# Nanobody design against a Roseivirga DinB-like protein

Target, a DinB-like domain-containing protein from unclassified Roseivirga: MKKLVVLMMTALTMISPVEKETLSKKERKFATKYLESSMKDIFKSIKNLTPEQWNYQASPDSWSVAGACEHLLIAEQAIHQNITQNIIKNEKFRVIVPEATRVSDQTVIDIISDRSPAKRVKTAPPFEPKGLVKSPEDFIAKFKAARQINIDFTKSSQDDLKAYYFDSPAGKISAYQWIILLSAHAQRHHKQMKEVMENQGFPAQ

Starting nanobody, numbered sequentially along the chain: QVQLVESGGGLVQAGGSLRLSCAASGSTLSNYIVGWYRQAPGKQRELVAAIGSSGYASYADSVKGRFTLSRDNAKNTVYLQMNSLKPEDTAVYYCNVFGSGNYWGQGTQVTVSS

In silico complex, binder last:
Amino acid sequence: MKKLVVLMMTALTMISPVEKETLSKKERKFATKYLESSMKDIFKSIKNLTPEQWNYQASPDSWSVAGACEHLLIAEQAIHQNITQNIIKNEKFRVIVPEATRVSDQTVIDIISDRSPAKRVKTAPPFEPKGLVKSPEDFIAKFKAARQINIDFTKSSQDDLKAYYFDSPAGKISAYQWIILLSAHAQRHHKQMKEVMENQGFPAQ
Amino acid sequence: QVQLVESGGGLVQAGGSLRLSCAASGSTLSNYIVGWYRQAPGKQRELVAAIGSSGYASYADSVKGRFTLSRDNAKNTVYLQMNSLKPEDTAVYYCNVFGSGNYWGQGTQVTVSS
């Protein structure tokens, strides 16, 4: 009886660890190209806005283009910190996620970038804009720098980014998929900025 | 919000080096991207380098290869190592966190003589 109990306990403790898996060249290329394109698409839309256009709000309770941009800068910083200082630093997030329950990269993109009225969610107070980004030029400089930090991390990290999982609006996703989320989130708010620019009250040049 | 103090500026000949420090008091820098900015007389303040919480950094083209950012979270300090200084690097240098307000310290003067 004691030997059988010890055998069962050792069998339970011999559950194979999650296989170490760093990013492939293909995965790094996809994620970095998506980080670059989602950023550049925003810059193209905003670079020539006047101060009146930059700060225009369709209502007191809605964000301007400036507000959405400031939110993106806050989120870029917070997500970088969470990936690099929390998710991949804590062994409690290194888990086995059965393949049948894994969220695909495309599903992360689709869920996070969806701007449809039924899917709109209010931003939590700590991530709300406070009017701190004063111009398109100021945002472009700061966001380009923040995004490049994430691009360089994605290109060179030797961490096992596909083995660590953390809760997101798209479900429990890997640290790699949190990088994909950065770009999809930028696309979501780019759609929001276009809605502001298409509003009937949006100032003419 | 984070209160930051810049130091380490001075007068240096072209080709020389300086190390600037950005120290925070009362608040932790570890959660922030910290930017170094400079403002030359009659010009707008410009971002020249930024460092993330991971220690990864980004640089403006004008300083890439010459300037190096580092951070020491235990000392709550960010450092800007400036090498191969040029007269066009002459400016007041400021640090600030991304997403902070428009509060700027006194900065630290860097003067590069030819």

All structures and binding outcomes here are computed predictions rather than measurements.

## 1. F98L/S100V

With F98L/S100V, computed binding goes down sharply from the starting design, the first baseline. In the binder's CDR3, Phe98 rests against target Leu73 and Lys142 and makes a backbone hydrogen bond with target Gln77, while Ser100 only grazes target Leu132. The variant cannot be placed reliably. Branched leucine may fit this spot less well than a flat ring, but this variant does not separate the two changes.

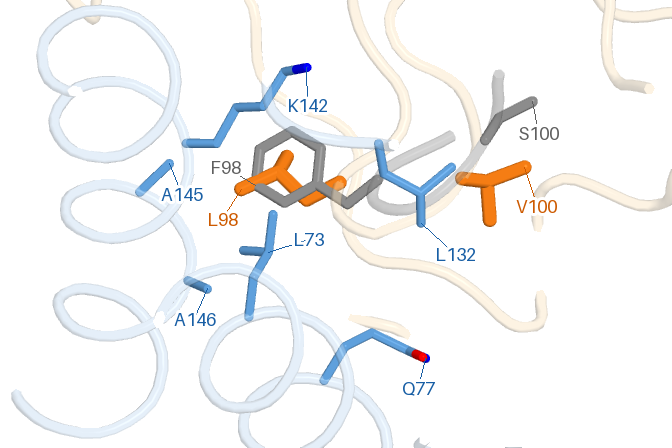
F98L/S100V with old side chains in gray, new ones in orange, and target residues including Leu73, Gln77, Leu132 and Lys142 in blue. These views use one predicted model apiece and draw its polar contacts as dashes; the discussion ignores those that don't recur across predictions.

## 2. I33V/S54D

I33V/S54D ranks far worse than the baseline. Ile33 in CDR1 lies against target Gln77, Ala146 and Ile149, with a backbone hydrogen bond to Gln77. Ser54 in CDR2 touches target His80 and Thr84 and hydrogen-bonds to the histidine. No dependable complex emerges; valine may leave a hydrophobic gap, or aspartate's charge may be costly to bury.

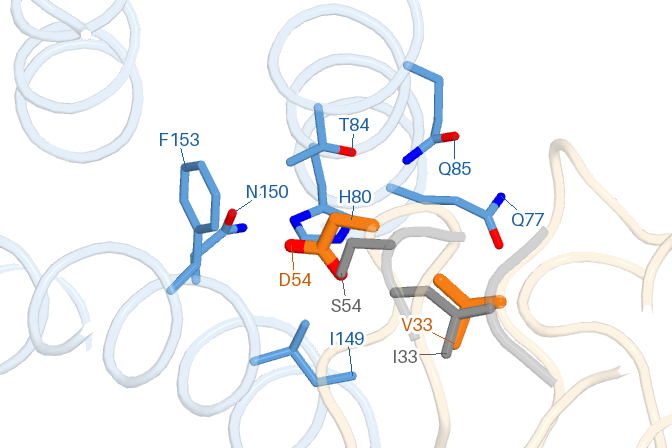
I33V/S54D laid onto the baseline's pose, near target Gln77, His80, Thr84 and Ile149.

## 3. N31T/S53Y

Computed binding falls steeply for N31T/S53Y. Asn31 in CDR1 brushes target Gln77 and Gln81, and Ser53 in CDR2 sits lightly against the target helix at His80, Gln81, Thr84 and Gln85. The new contacts are uncertain. Tyrosine could be too bulky so close to the helix, though the threonine may also matter.

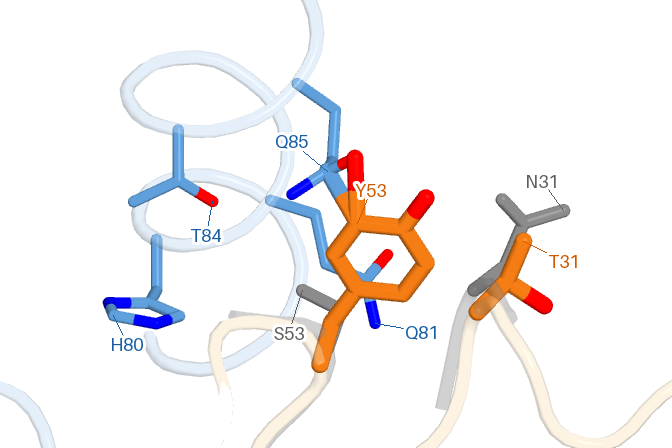
N31T/S53Y beside target His80, Gln81, Thr84 and Gln85.

## 4. S53A/S100V

S53A/S100V ranks about level with the baseline and is not carried forward. Binder Ala53 settles against target Gln81 and Gln85, where serine makes only light contact, so the hydroxyl appears dispensable. Binder Val100 skims target Leu132 just as serine does. Its tolerance here points to F98L as the likelier problem in variant 1.

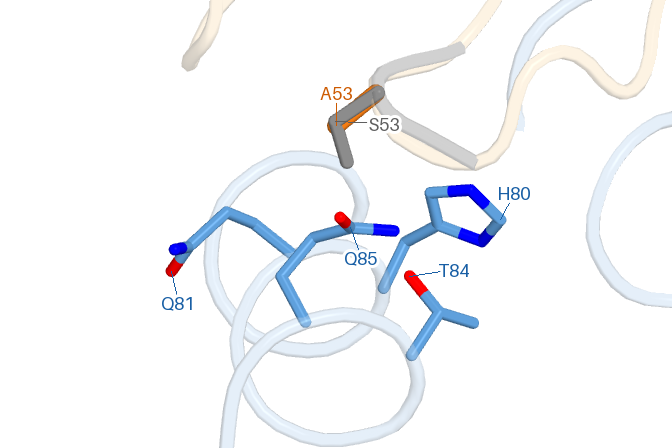
S53A with target His80, Gln81, Thr84 and Gln85.

## 5. F98L/N102D

F98L/N102D takes computed binding far down. In CDR3, it replaces the ring that meets target Leu73 and Lys142 and the asparagine that leans on target Lys134. An aspartate near a lysine might form a salt bridge, yet no credible complex is predicted. F98L is shared with variant 1, which adds to the suspicion against leucine without clearing aspartate.

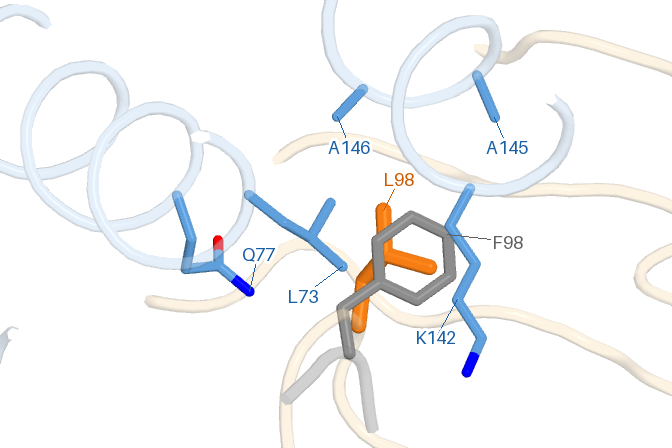
F98L among target Leu73, Gln77, Lys142, Ala145 and Ala146.

## 6. Y32L/A50G

The Y32L/A50G variant ranks much worse. Binder Tyr32 has only slight contact with target Gln77, as does binder Ala50 with target Ala145 and Ile149. These contacts do not explain why the variant lacks a reliable placement. The two residues may instead support the shapes of CDR1 and CDR2.

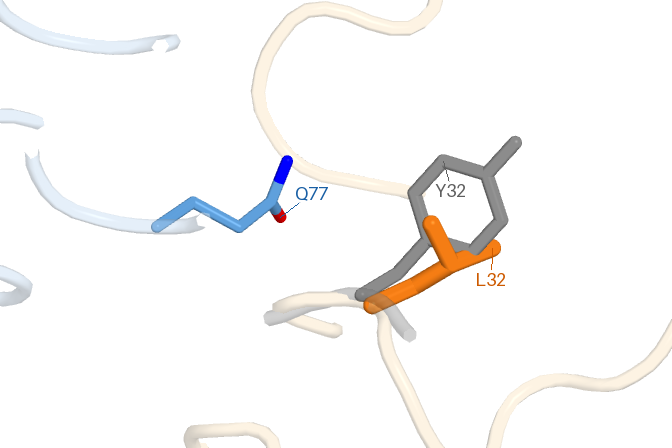
Y32L superimposed on the baseline's pose, next to target Gln77.

## 7. G52V/Y56F

For G52V/Y56F, computed binding goes down by a wide margin. Tyr56 in CDR2 lies against target Asp152 and Phe153 and hydrogen-bonds to target Ser156, while binder Gly52 just reaches target His80 and Ile149. The variant's position is unresolved. Phenylalanine lacks the hydroxyl that probably makes that bond, and valine adds bulk where there is no side chain, so either could be responsible.

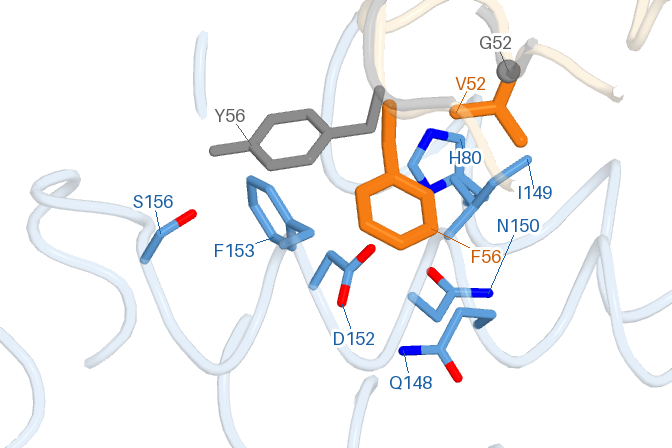
G52V/Y56F laid onto the baseline's pose, with target His80, Ile149, Asp152, Phe153 and Ser156.

## 8. N31Q/F98T

N31Q/F98T leaves computed binding essentially unchanged, and the baseline stays. Binder Thr98 keeps the contact with target Lys142 but loses target Leu73 and the backbone hydrogen bond with target Gln77. Binder Gln31 makes its own backbone bond with Gln77, which the asparagine only brushes.

In the binder's framework, Tyr37 now touches target Ala141 and hydrogen-bonds to its backbone, and Leu47 meets target Lys144. Binder Ser54 lets go of target His80 and Thr84. Gains and losses seem to offset each other, so a ring at binder position 98 is not essential in this setting.

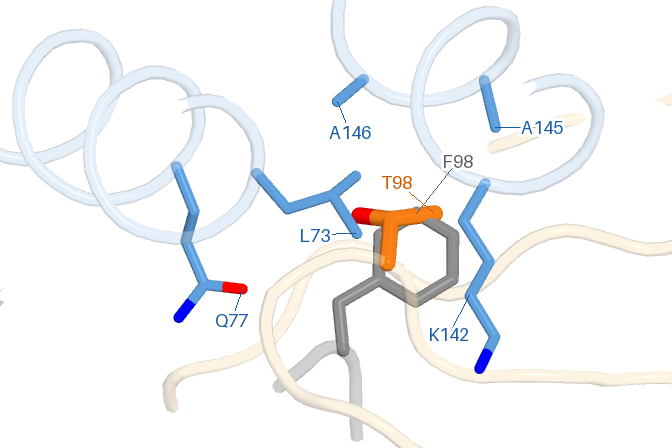
F98T with target Leu73, Gln77, Lys142, Ala145 and Ala146.

## 9. G99N/N102W

G99N/N102W ranks far below the baseline. Both CDR3 positions face a target loop, with Gly99 grazing target Leu132 and Asn102 resting on target Lys134. No trustworthy arrangement is found for the variant. Both changes add bulk, which may crowd this edge or reshape CDR3.

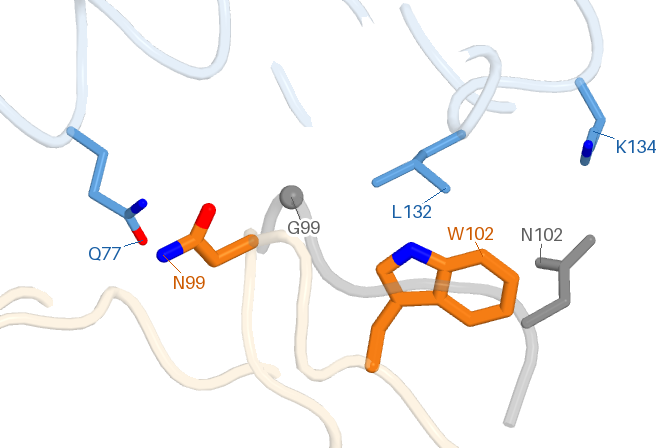
G99N/N102W overlaid on the baseline's pose, near target Gln77, Leu132 and Lys134.

## 10. Y56K/G99I

Computed binding drops heavily with Y56K/G99I. Lysine at binder position 56 could in principle pair with target Asp152, but it gives up the ring that lies against that residue and target Phe153. Isoleucine also restricts the CDR3 backbone where glycine skims target Leu132. Either might account for the drop, and the new contacts are too uncertain to say which.

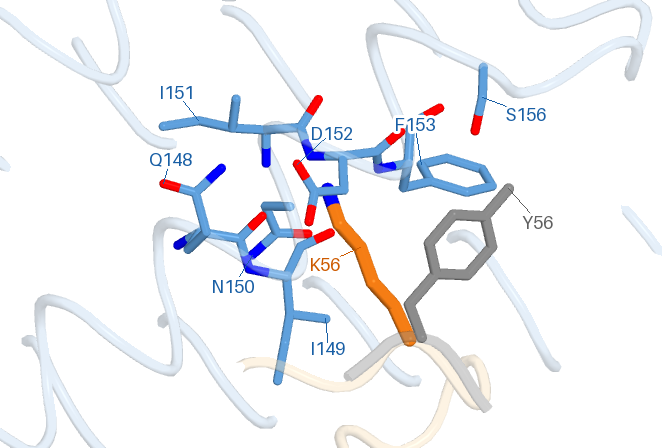
Y56K laid onto the baseline's pose, with target Ile149, Asp152, Phe153 and Ser156.

## 11. S30L/Y56H

S30L/Y56H ranks better and becomes the baseline. Ser30 in CDR1 has no lasting contact, whereas Leu30 reaches target Gln85. Binder His56 keeps tyrosine's contacts with target Asp152 and Phe153 and its hydrogen bond to target Ser156, and adds target Ile149. Histidine plausibly fits because it too combines a flat ring with a hydrogen-bonding group.

Nearby, binder Ser53 gains backbone hydrogen bonds with target His80 and Gln85 and presses against the latter, while binder Ser54 loses its packing against His80. The improvement cannot be assigned to either change alone.

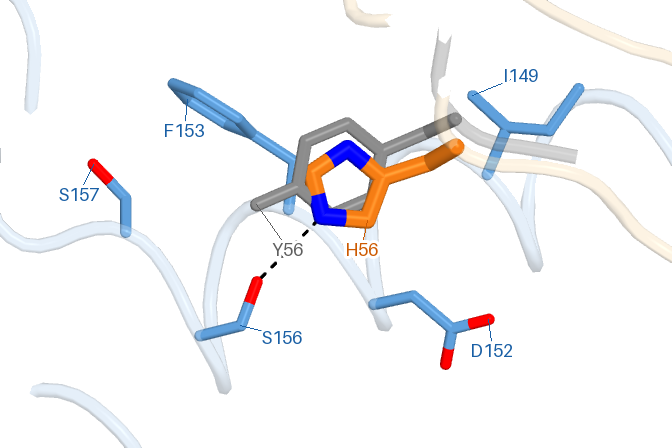
Y56H beside target Ile149, Asp152, Phe153 and Ser156.

## 12. Y32T/G99S

Against the new baseline, Y32T/G99S sends computed binding far down. Binder Tyr32 and Gly99 make only glancing contact with target Gln77 and Leu132, respectively, and the variant has no clear placement, so contacts explain little. The ring and the glycine may help their loops take the required shapes.

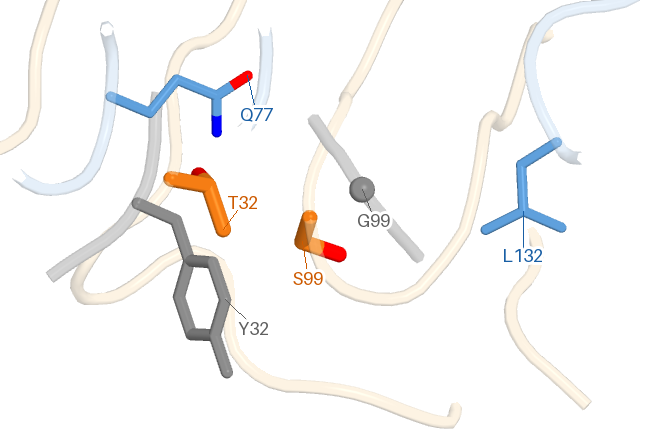
Y32T/G99S with target Gln77 and Leu132.

## 13. G52F/S53T

G52F/S53T ranks much worse. Binder Gly52 lies near target His80 and Ile149, and binder Ser53 makes backbone hydrogen bonds with target His80 and Gln85. The variant yields no convincing complex. Larger side chains may keep CDR2 from approaching the helix, which would fit the declines in variants 3 and 7 and the tolerance of small Ala53 in variant 4.

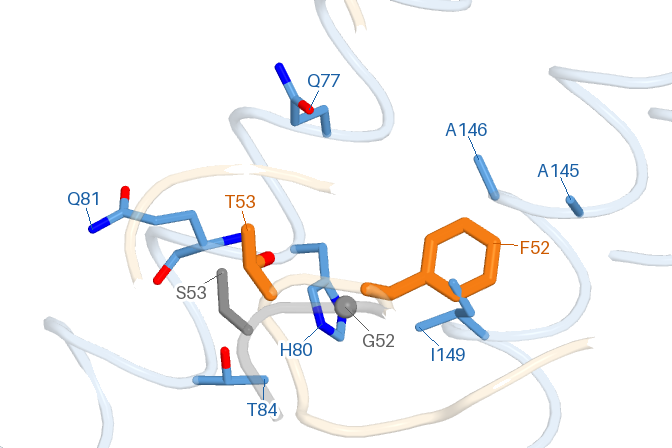
G52F/S53T superimposed on the baseline's pose, near target His80, Gln81, Thr84 and Ile149.

## 14. Y32F/I33E

With Y32F/I33E, computed binding goes down steeply. Binder Tyr32, at the fringe of target Gln77, loses only its hydroxyl. Binder Ile33 gives way to a charged residue facing nonpolar target Ala146 and Ile149. Burying that charge seems the likelier cause, although the changes come together and the new contacts cannot be established.

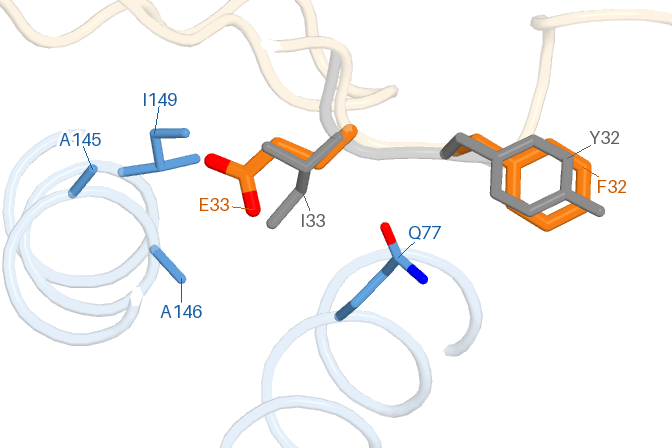
Y32F/I33E laid onto the baseline's pose, with target Gln77, Ala145, Ala146 and Ile149.

## 15. A57S/N102Y

A57S/N102Y ranks far worse. In this baseline, binder Ala57 only skims target Ile149 and Asp152, and binder Asn102 has little contact with target Lys134. The variant finds no reliable position on the target, and such faint contacts do not reveal why.

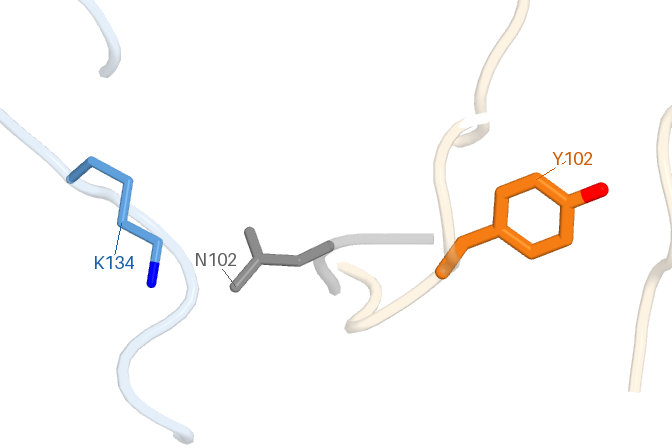
N102Y overlaid on the baseline's pose, beside target Lys134.

## 16. A57R/G101Y

A large fall in computed binding follows A57R/G101Y. Ala57 in CDR2 sits at the edge of target Ile149 and Asp152, and Gly101 in CDR3 brushes target Leu132. The variant's contacts are unclear. Both replacements are much larger, and light contact may not mean there is room to grow.

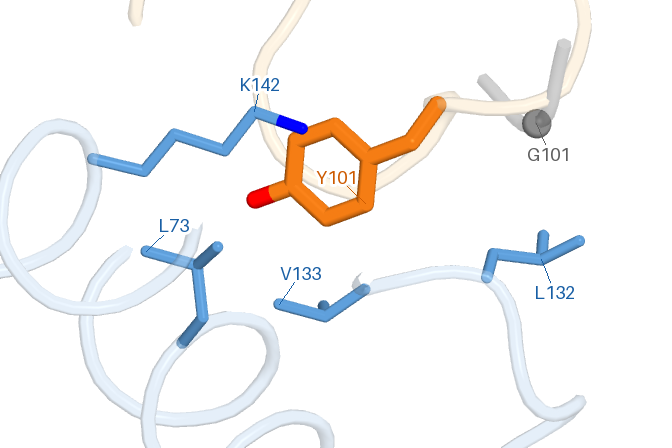
G101Y with target Leu73, Leu132, Val133 and Lys142.

## 17. H56Y/S100P

With H56Y/S100P, computed binding goes up sharply, making this the baseline. The restored binder Tyr56 retains the contacts with target Asp152, Phe153 and Ser156 but not histidine's contact with target Ile149. Binder Pro100 just reaches target Ile74, where serine has no steady partner.

Elsewhere, binder Asn102 now rests on target Leu132 and hydrogen-bonds to target Lys142, and binder Ser54 regains its packing against target His80. Binder Tyr37 loses its packing with Lys142, and binder Ser53 gives up its backbone bond with His80 and its packing against target Gln85. Proline restricts the backbone and may hold CDR3 in a shape that positions Asn102, though this step does not isolate it from H56Y.

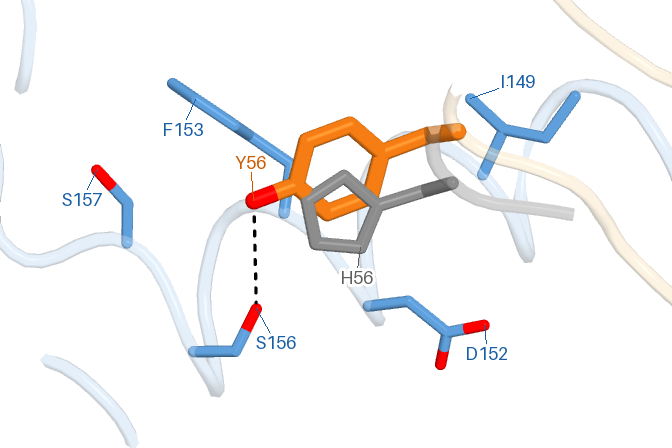
H56Y beside target Ile149, Asp152, Phe153 and Ser156.

## 18. N31D/P100V

N31D/P100V ranks far worse than this baseline. Binder Asn31 now hydrogen-bonds to target Gln81, and aspartate replaces its donor group with a negative charge. Valine removes proline's constraint on CDR3 near target Ile74. Either loss could matter, and the variant cannot be placed well enough to distinguish them.

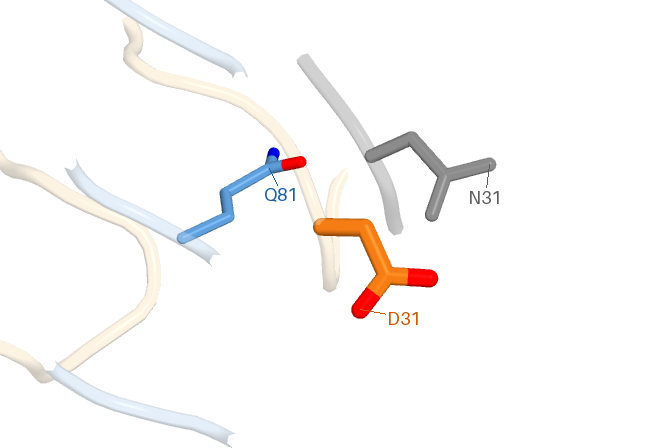
N31D next to target Gln81.

## What this target wants from a binder

The best design is variant 17, which differs from the start by S30L/S100P, ranks far better than it, and has a confidently predicted interface.

Final nanobody: QVQLVESGGGLVQAGGSLRLSCAASGSTLLNYIVGWYRQAPGKQRELVAAIGSSGYASYADSVKGRFTLSRDNAKNTVYLQMNSLKPEDTAVYYCNVFGPGNYWGQGTQVTVSS

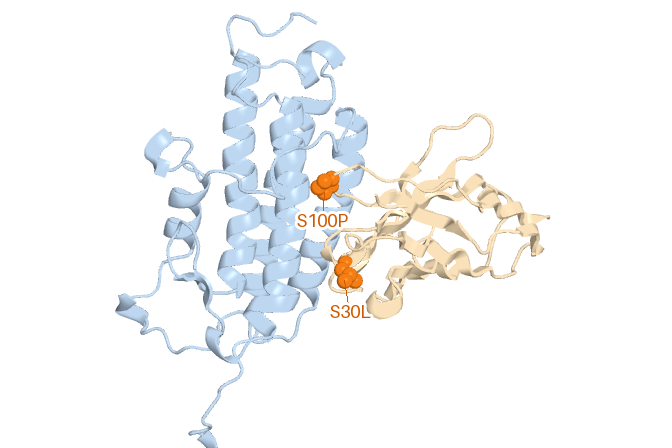
The whole final complex, with the target in pale blue, the binder in pale orange and the S30L/S100P side chains as orange spheres.

The predictions favor a hydrophobic isoleucine at binder position 33, against target Ala146 and Ile149, with backbone hydrogen bonds linking binder Ile33 and Phe98 to target Gln77. At binder position 56 they favor a ring that can hydrogen-bond, tyrosine or histidine, facing target Asp152, Phe153 and Ser156. Small polar binder residues complete the interface: Asn31 at target Gln81, Ser54 at target His80 and Thr84, Ser58 at target Gln148, and Asn102 at target Leu132 and Lys142.

Binder Leu30 and Pro100 are favored together, although neither is a main contact in the final complex. Phe98 rests on target Lys142; threonine is tolerated there alongside N31Q, whereas both leucine variants rank far worse.

Because the changes come in pairs, the warnings are tentative. On the binder, the predictions disfavor added bulk at positions 52, 53, 57, 99, 101 and 102, replacing Tyr32, and new acidic residues at 31, 33, 54 and 102.